# Mutating a minibinder against a MarR family regulator

The target was a MarR family transcriptional regulator from Methanosarcina acetivorans.

Target sequence: MNDVDLLRVKIMNEETTIKWIEDIDTVDKMISFTYSSVQKNFEEELAQYRMGWVHYAILMSLFDHEGCSQESLARSGEFNKTMITRSILRLEEEDIIYRKIDLDDKRVKRLYLAKKGKKLRYKMEKIRLELNILLLKGFDSEELASVTEIMRKIALNASRL

Starting binder sequence: SEEDKEFKLEVMSEIYDFVKRVNPDISWSDIRSYQKQVMLASGVSEKEFKKLFKELKKEKLAE

All structures and binding effects here were model predictions, and experiments might show otherwise.

## 1. Valine 22 to proline, leucine 40 to valine

In the binder's first helix, Val22 lay against target Ile133, Leu134 and Lys137; in its second, Leu40 touched target Glu125. With both mutations, engagement with the target was predicted to be impaired. No reliable complex emerged. Proline, lacking a backbone amide hydrogen, may have distorted the helix, though the shorter side chain at 40 could also have contributed.

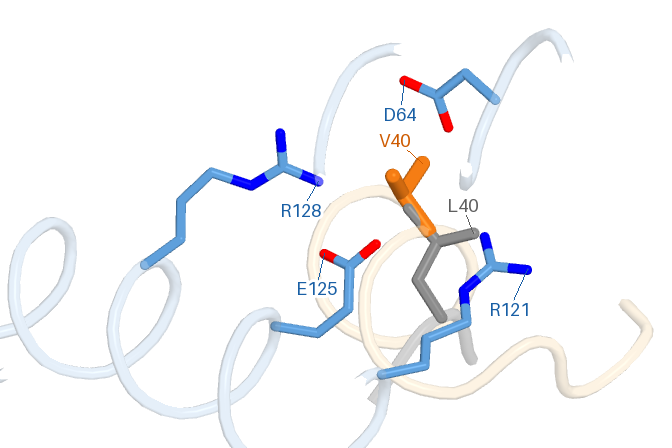
Leucine 40 to valine, overlaid on the parent pose near target Arg121, Glu125 and Arg128, with the old side chain gray, the new orange and target residues blue. These views use one predicted model apiece and draw its polar contacts as dashes; the text goes by what most predictions agree on, which may be fewer bonds.

## 2. Phenylalanine 7 to leucine, glutamate 14 to proline

On the first helix, Phe7 grazed target Tyr122, while Glu14 hydrogen-bonded to that tyrosine and formed a salt bridge with target Lys126. As far as predicted binding went, the pair was detrimental. The binder could not be placed with confidence. Proline removed an acid and probably disrupted the helix, leaving the leucine's effect unknown.

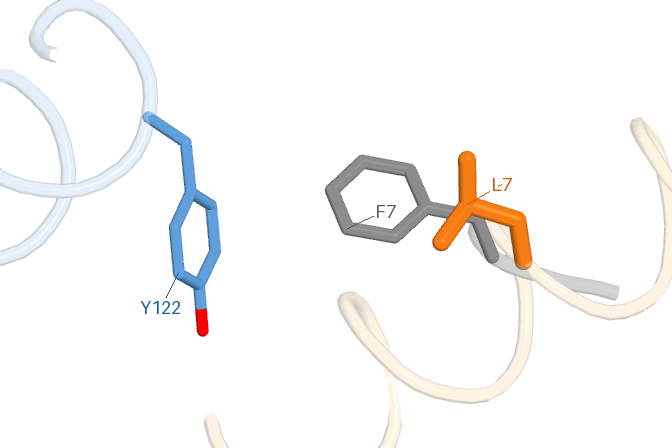
Phenylalanine 7 to leucine, overlaid on the parent pose beside target Tyr122.

## 3. Phenylalanine 18 to alanine, valine 38 to leucine

Binder Phe18 covered target Glu130, Ile133 and Leu134, and Val38, in the second helix, just reached target Leu129. The mutant was predicted to be affinity-lowering, and its pose was uncertain. Losing the ring plausibly exposed a hydrophobic patch, although the larger residue at 38 might have interfered too.

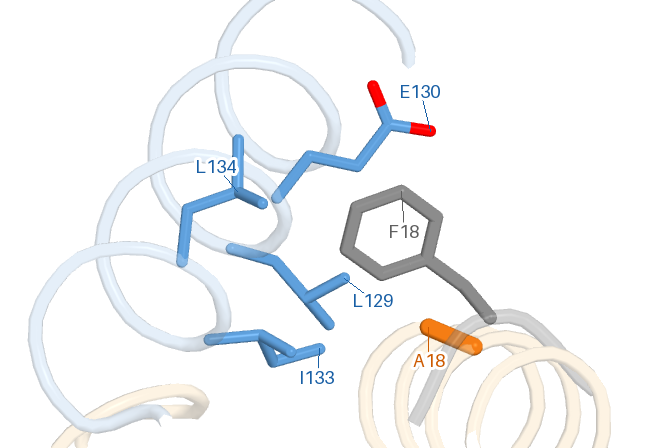
Phenylalanine 18 to alanine, with target Leu129, Glu130, Ile133 and Leu134.

## 4. Tyrosine 34 to histidine, alanine 41 to leucine

In the second helix, Tyr34 rested on target Leu129, Ile133 and Leu136, and Ala41 on target Glu125. If the binder took on these mutations, its engagement was expected to weaken. No dependable pose was found. The smaller, more polar histidine may have suited those aliphatic partners poorly, or leucine may have crowded the glutamate.

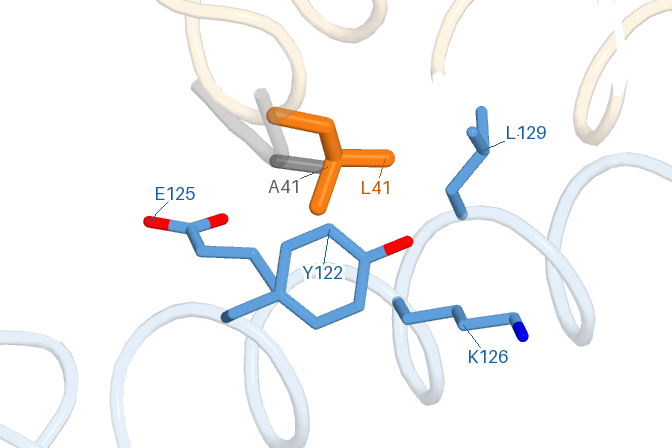
Alanine 41 to leucine, with target Tyr122, Glu125, Lys126 and Leu129.

## 5. Valine 22 to tryptophan, tyrosine 34 to valine

Binder Val22 and Tyr34 met target Ile133 from different helices. For modelled binding, this combination was harmful, and the placement was again uncertain. Tryptophan may have been too bulky, or valine too short to replace a ring.

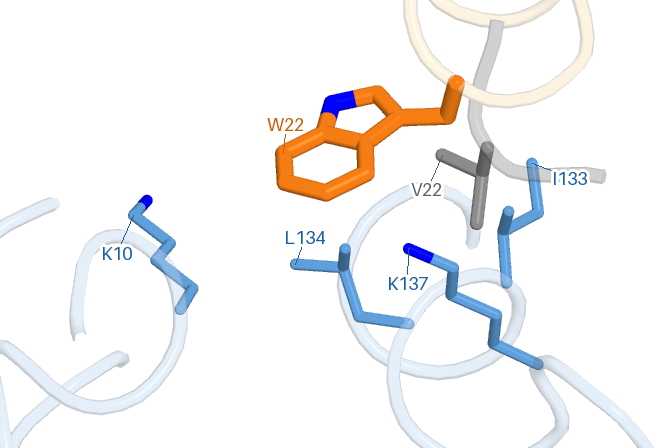
Valine 22 to tryptophan, with target Lys10, Ile133, Leu134 and Lys137.

## 6. Phenylalanine 7 to histidine, alanine 41 to aspartate

Binder Phe7 had only brushed target Tyr122, and Ala41 sat against target Glu125. The mutant was computed to be affinity-enhancing and became the parent sequence.

The pose shifted. His7 lay against target Lys119, Tyr122 and Lys123 and hydrogen-bonded to the Lys119 backbone. The backbone of Asp41 bonded to target Arg121, although its acid sat near the like-charged Glu125. Binder Lys8 gained contact with target Tyr122, Val11 reached target Lys123, and Glu10 formed a salt bridge with that lysine. Binder Val19 and Val22 left target Ile133, and Val22 also left Leu134. The gain may have come from this repositioning, and neither mutation could be credited alone.

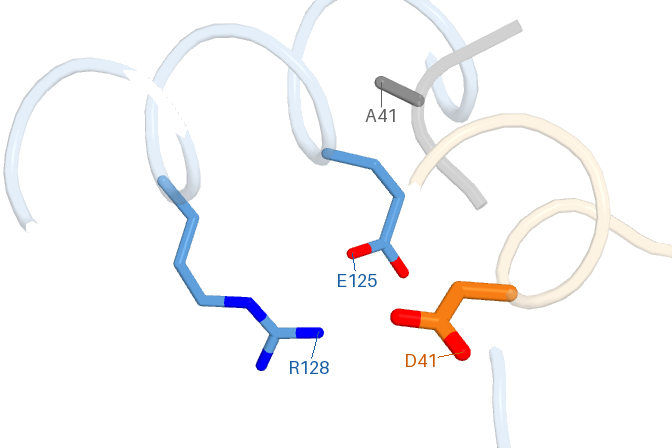
Alanine 41 to aspartate near target Glu125 and Arg128, with the old binder overlaid on the new pose.

## 7. Glutamate 14 to alanine, glutamine 37 to histidine

Binder Glu14 now formed salt bridges with target Lys123 and Lys126, while Gln37, in the second helix, skimmed target Leu129. With these mutations, engagement was predicted to be severely impaired. No credible complex remained. Removing the negative charge beside two lysines was the likelier cause, though it was not tested alone.

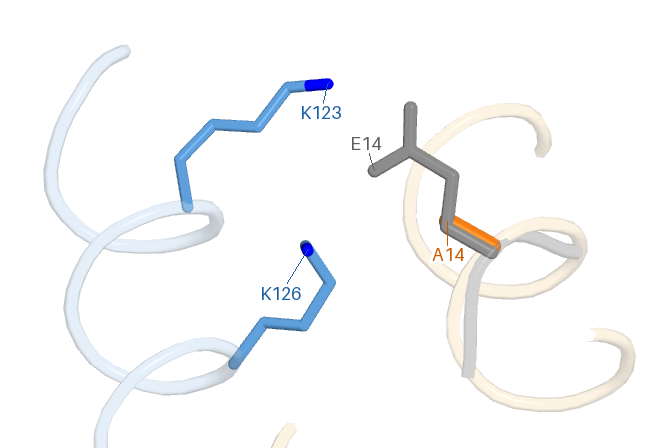
Glutamate 14 to alanine, overlaid on the parent pose near target Lys123 and Lys126.

## 8. Histidine 7 to phenylalanine, aspartate 25 to asparagine

Binder His7 touched target Lys119, Tyr122 and Lys123, whereas Asp25, in the loop after the first helix, had no lasting target contact. In terms of predicted binding, the pair was beneficial, and both mutations entered the parent sequence.

Phe7 kept the same neighbors without the hydrogen bond, and Asn25 stayed clear of the target. Binder Glu10 lost its salt bridge, and Val11 lost touch with target Lys126. A nonpolar ring may have suited the lysines' hydrocarbon stems, but the contacts did not clearly explain the gain.

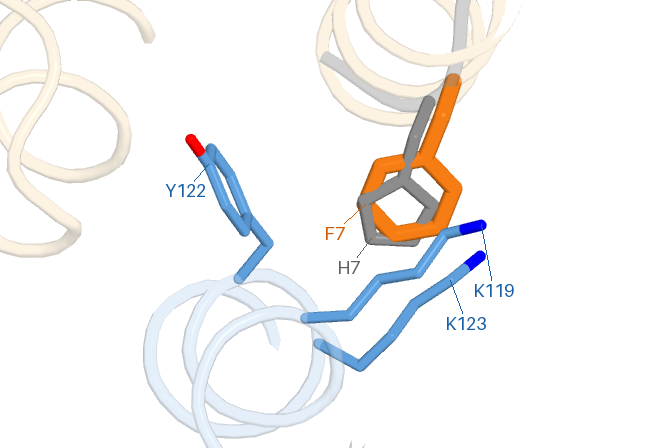
Histidine 7 to phenylalanine, with target Lys119, Tyr122 and Lys123.

## 9. Isoleucine 15 to threonine

Ile15, in the first helix, leaned on target Lys126. The model marked this mutant as affinity-lowering. Thr15 made only glancing contact with target Lys126, Leu129 and Glu130, although binder Val11 regained Lys126. The position probably needed a larger, nonpolar side chain.

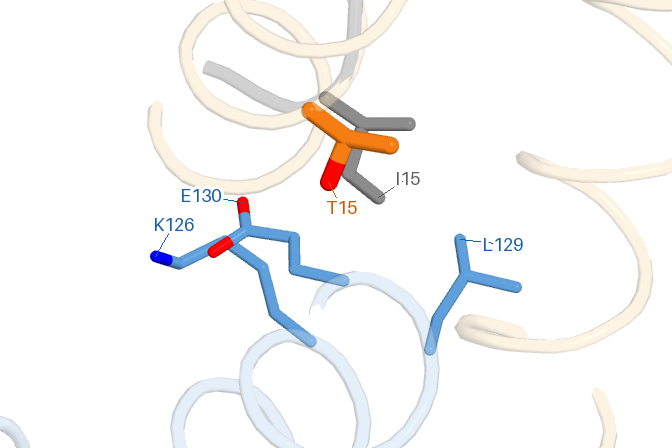
Isoleucine 15 to threonine, with target Lys126, Leu129 and Glu130.

## 10. Phenylalanine 7 to tyrosine, serine 42 to glutamate

Binder Phe7 lay along target Lys119, Tyr122 and Lys123, and Ser42, in the second helix, touched Tyr122. If the binder took on both mutations, weaker engagement was expected.

Tyr7 kept those neighbors and hydrogen-bonded to the target Lys119 backbone, while Glu42 traded Tyr122 for a salt bridge with target Arg121. Binder Glu10 recovered its salt bridge and Val38 reached target Tyr122, but Asp41 stopped packing against target Glu125. The contacts left the decline unexplained; perhaps the new polar bonds did not repay the cost of shedding water.

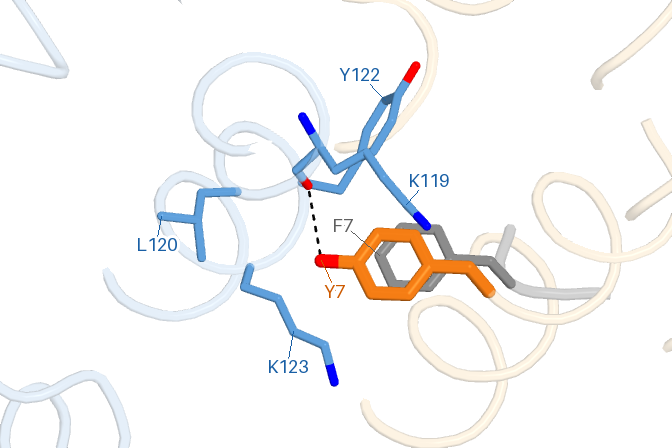
Phenylalanine 7 to tyrosine, with target Lys119, Leu120, Tyr122 and Lys123.

## 11. Valine 11 to phenylalanine

Val11, in the first helix, nestled against target Tyr122 and Lys123. As far as computed binding went, the mutation was strongly detrimental. Phe11 touched target Tyr122 and Lys126, and binder Ile15 reached target Leu129. However, binder Phe7 and Glu14 both lost target Lys123, and Glu14 no longer packed against Lys126. The ring seemed too large, displacing its neighbors from their partners.

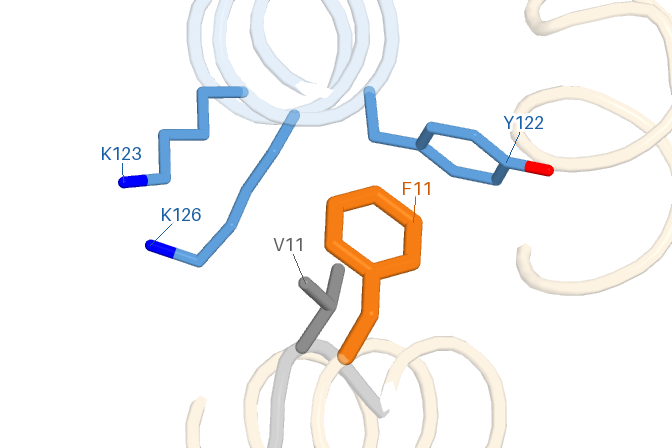
Valine 11 to phenylalanine, with target Tyr122, Lys123 and Lys126.

## 12. Glutamate 14 to serine, glutamine 37 to isoleucine

Binder Glu14 paired with target Lys123 and Lys126, and Gln37 lightly touched target Leu129. The mutant was predicted to be sharply affinity-lowering, with no trustworthy pose. As with alanine, losing the acid was a plausible cause, but position 37 had changed both times.

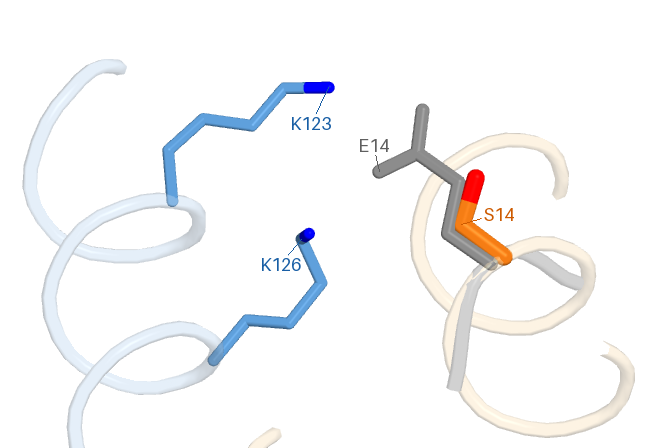
Glutamate 14 to serine, overlaid on the parent pose near target Lys123 and Lys126.

## 13. Glutamate 10 to glutamine, valine 44 to leucine

Glu10, in the first helix, grazed target Lys123, and Val44, in the loop after the second, rested on target Tyr122. With these mutations, predicted engagement was roughly preserved, and the parent sequence was retained. Gln10 made no stable contact, Leu44 only skimmed the tyrosine, and binder Val11 picked up target Lys126. Neither the charge at 10 nor close nonpolar packing at 44 appeared essential.

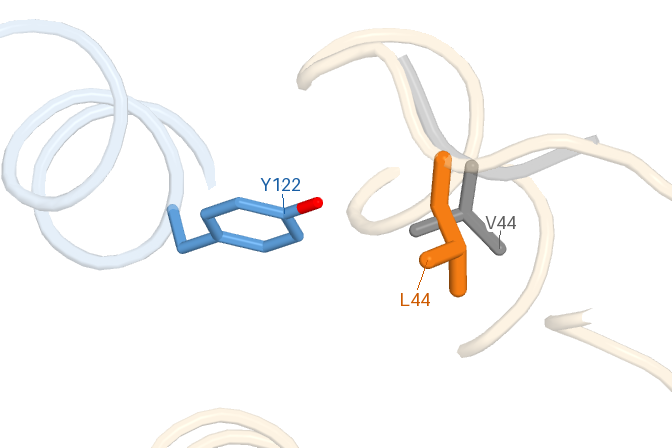
Valine 44 to leucine, beside target Tyr122.

## 14. Isoleucine 15 to glutamate, valine 38 to phenylalanine

Binder Ile15 touched target Lys126, while Val38 sat among target Glu125, Lys126 and Leu129. For predicted binding, the pair was very damaging. Glu15 contacted target Lys126 and Leu129 but brought its charge close to target Glu130. Phe38 kept valine's partners, and binder Val11 reached Lys126. Charge repulsion, crowding by the ring, or both could have been responsible.

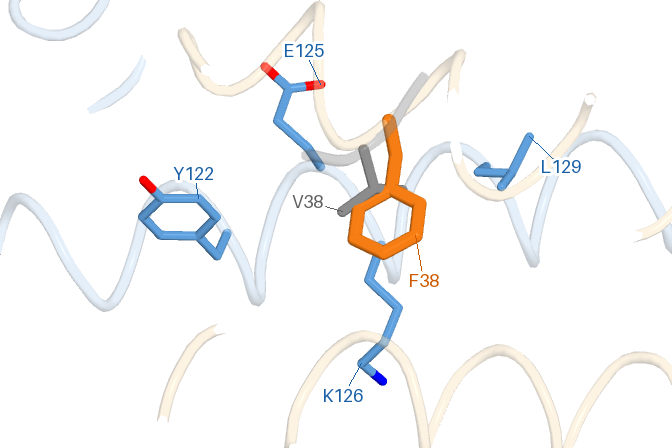
Valine 38 to phenylalanine, with target Tyr122, Glu125, Lys126 and Leu129.

## 15. Glutamate 10 to aspartate, tyrosine 34 to phenylalanine

Binder Glu10 had marginal contact with target Lys123, and Tyr34 lay on target Leu129 and Ile133. The mutant was computed to be affinity-lowering. Asp10 had no persistent partner, and Phe34 kept both of tyrosine's. The contacts revealed little; aspartate's low helix propensity or the missing hydroxyl might have mattered.

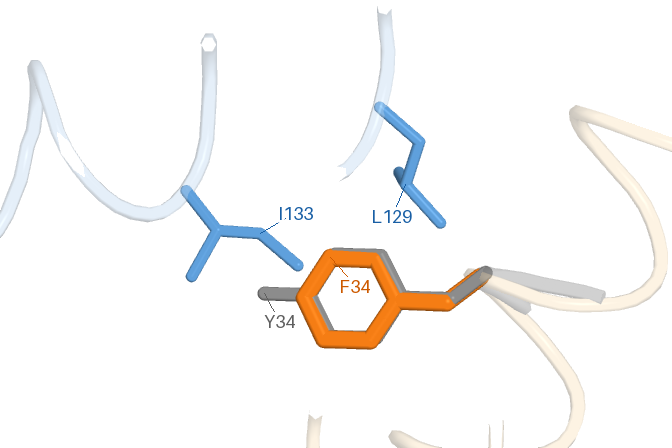
Tyrosine 34 to phenylalanine, with target Leu129 and Ile133.

## 16. Valine 44 to threonine

The binder's loop residue Val44 made nonpolar contact with target Tyr122. With threonine there, engagement was predicted to be enhanced, and the mutant became the parent sequence. Thr44 hydrogen-bonded to the tyrosine through both backbone and side chain, while binder Asp41 stopped packing against target Glu125. Threonine resembles valine in shape, so it probably supplied a well-placed hydroxyl without crowding.

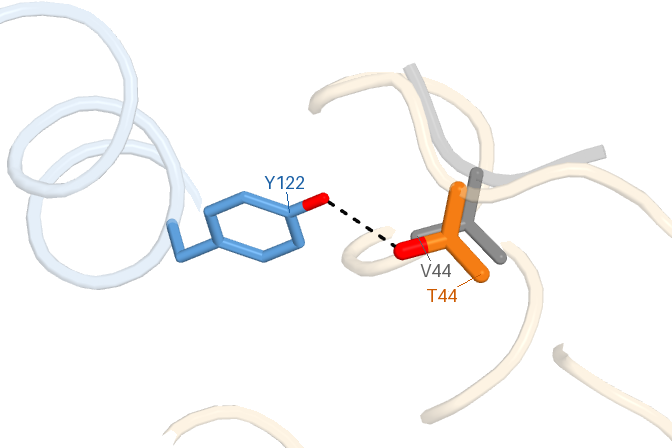
Valine 44 to threonine, beside target Tyr122.

## 17. Glutamate 14 to aspartate, isoleucine 15 to leucine

Binder Glu14 bridged target Lys123 and Lys126, and Ile15 also touched Lys126. As far as modelled binding went, the pair was about neutral and was not carried forward. Asp14 lost both salt bridges but still touched target Lys126, while Leu15 spread across target Lys126, Leu129 and Glu130. Binder Val11 exchanged Lys123 for Lys126. Broader packing may have offset the lost bridges, or a nearby negative charge may have sufficed.

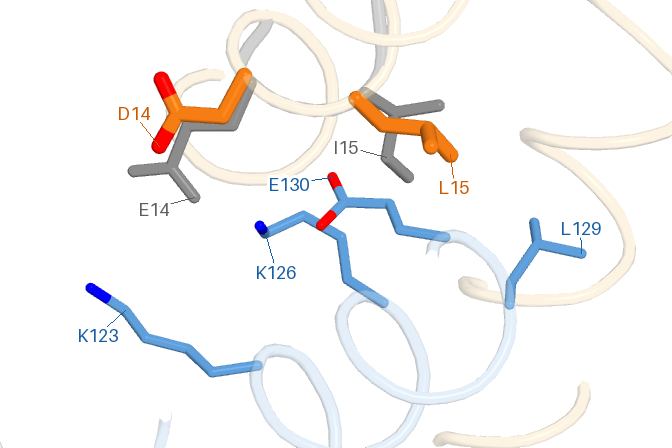
Glutamate 14 to aspartate and isoleucine 15 to leucine, with target Lys123, Lys126, Leu129 and Glu130.

## What the predictions favored

The best design was mutant 16, which carried aspartate 25 to asparagine, alanine 41 to aspartate and valine 44 to threonine. Its interface was confidently modelled, and its predicted binding far exceeded that of the starting binder.

Final binder sequence: SEEDKEFKLEVMSEIYDFVKRVNPNISWSDIRSYQKQVMLDSGTSEKEFKKLFKELKKEKLAE

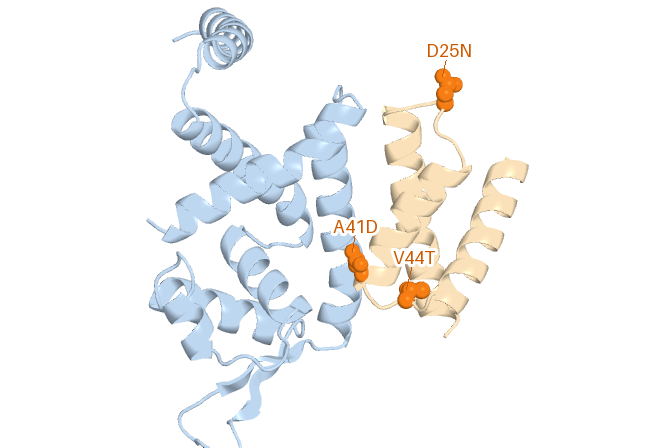
The final complex, with the target pale blue, the binder pale orange and side chains differing from the start as orange spheres.

The predictions favored two binder helices lying along the target helix from Lys119 to Leu134. Target Tyr122 was the hub, surrounded by binder Phe7, Lys8, Val11, Met39, Ser42 and Thr44. The preferred side chains there were a nonpolar ring at 7, a compact residue at 11 and a small hydrogen-bonding one at 44. Nearby, the backbone of binder Asp41 bonded to target Arg121.

Target Lys123 and Lys126 appeared to want an acid at binder position 14, with a sizeable aliphatic residue at 15 and valine at 38. Binder Phe18 and Tyr34 covered the hydrophobic patch of target Leu129, Ile133 and Leu134, and were best left in place.

Single mutations argued against bulk at binder position 11 and a small polar residue at 15. Paired mutations, less conclusively, argued against helical prolines, uncharged residues at 14, an acid at 15, larger residues at 38 and loss of the six-membered rings at 18 and 34.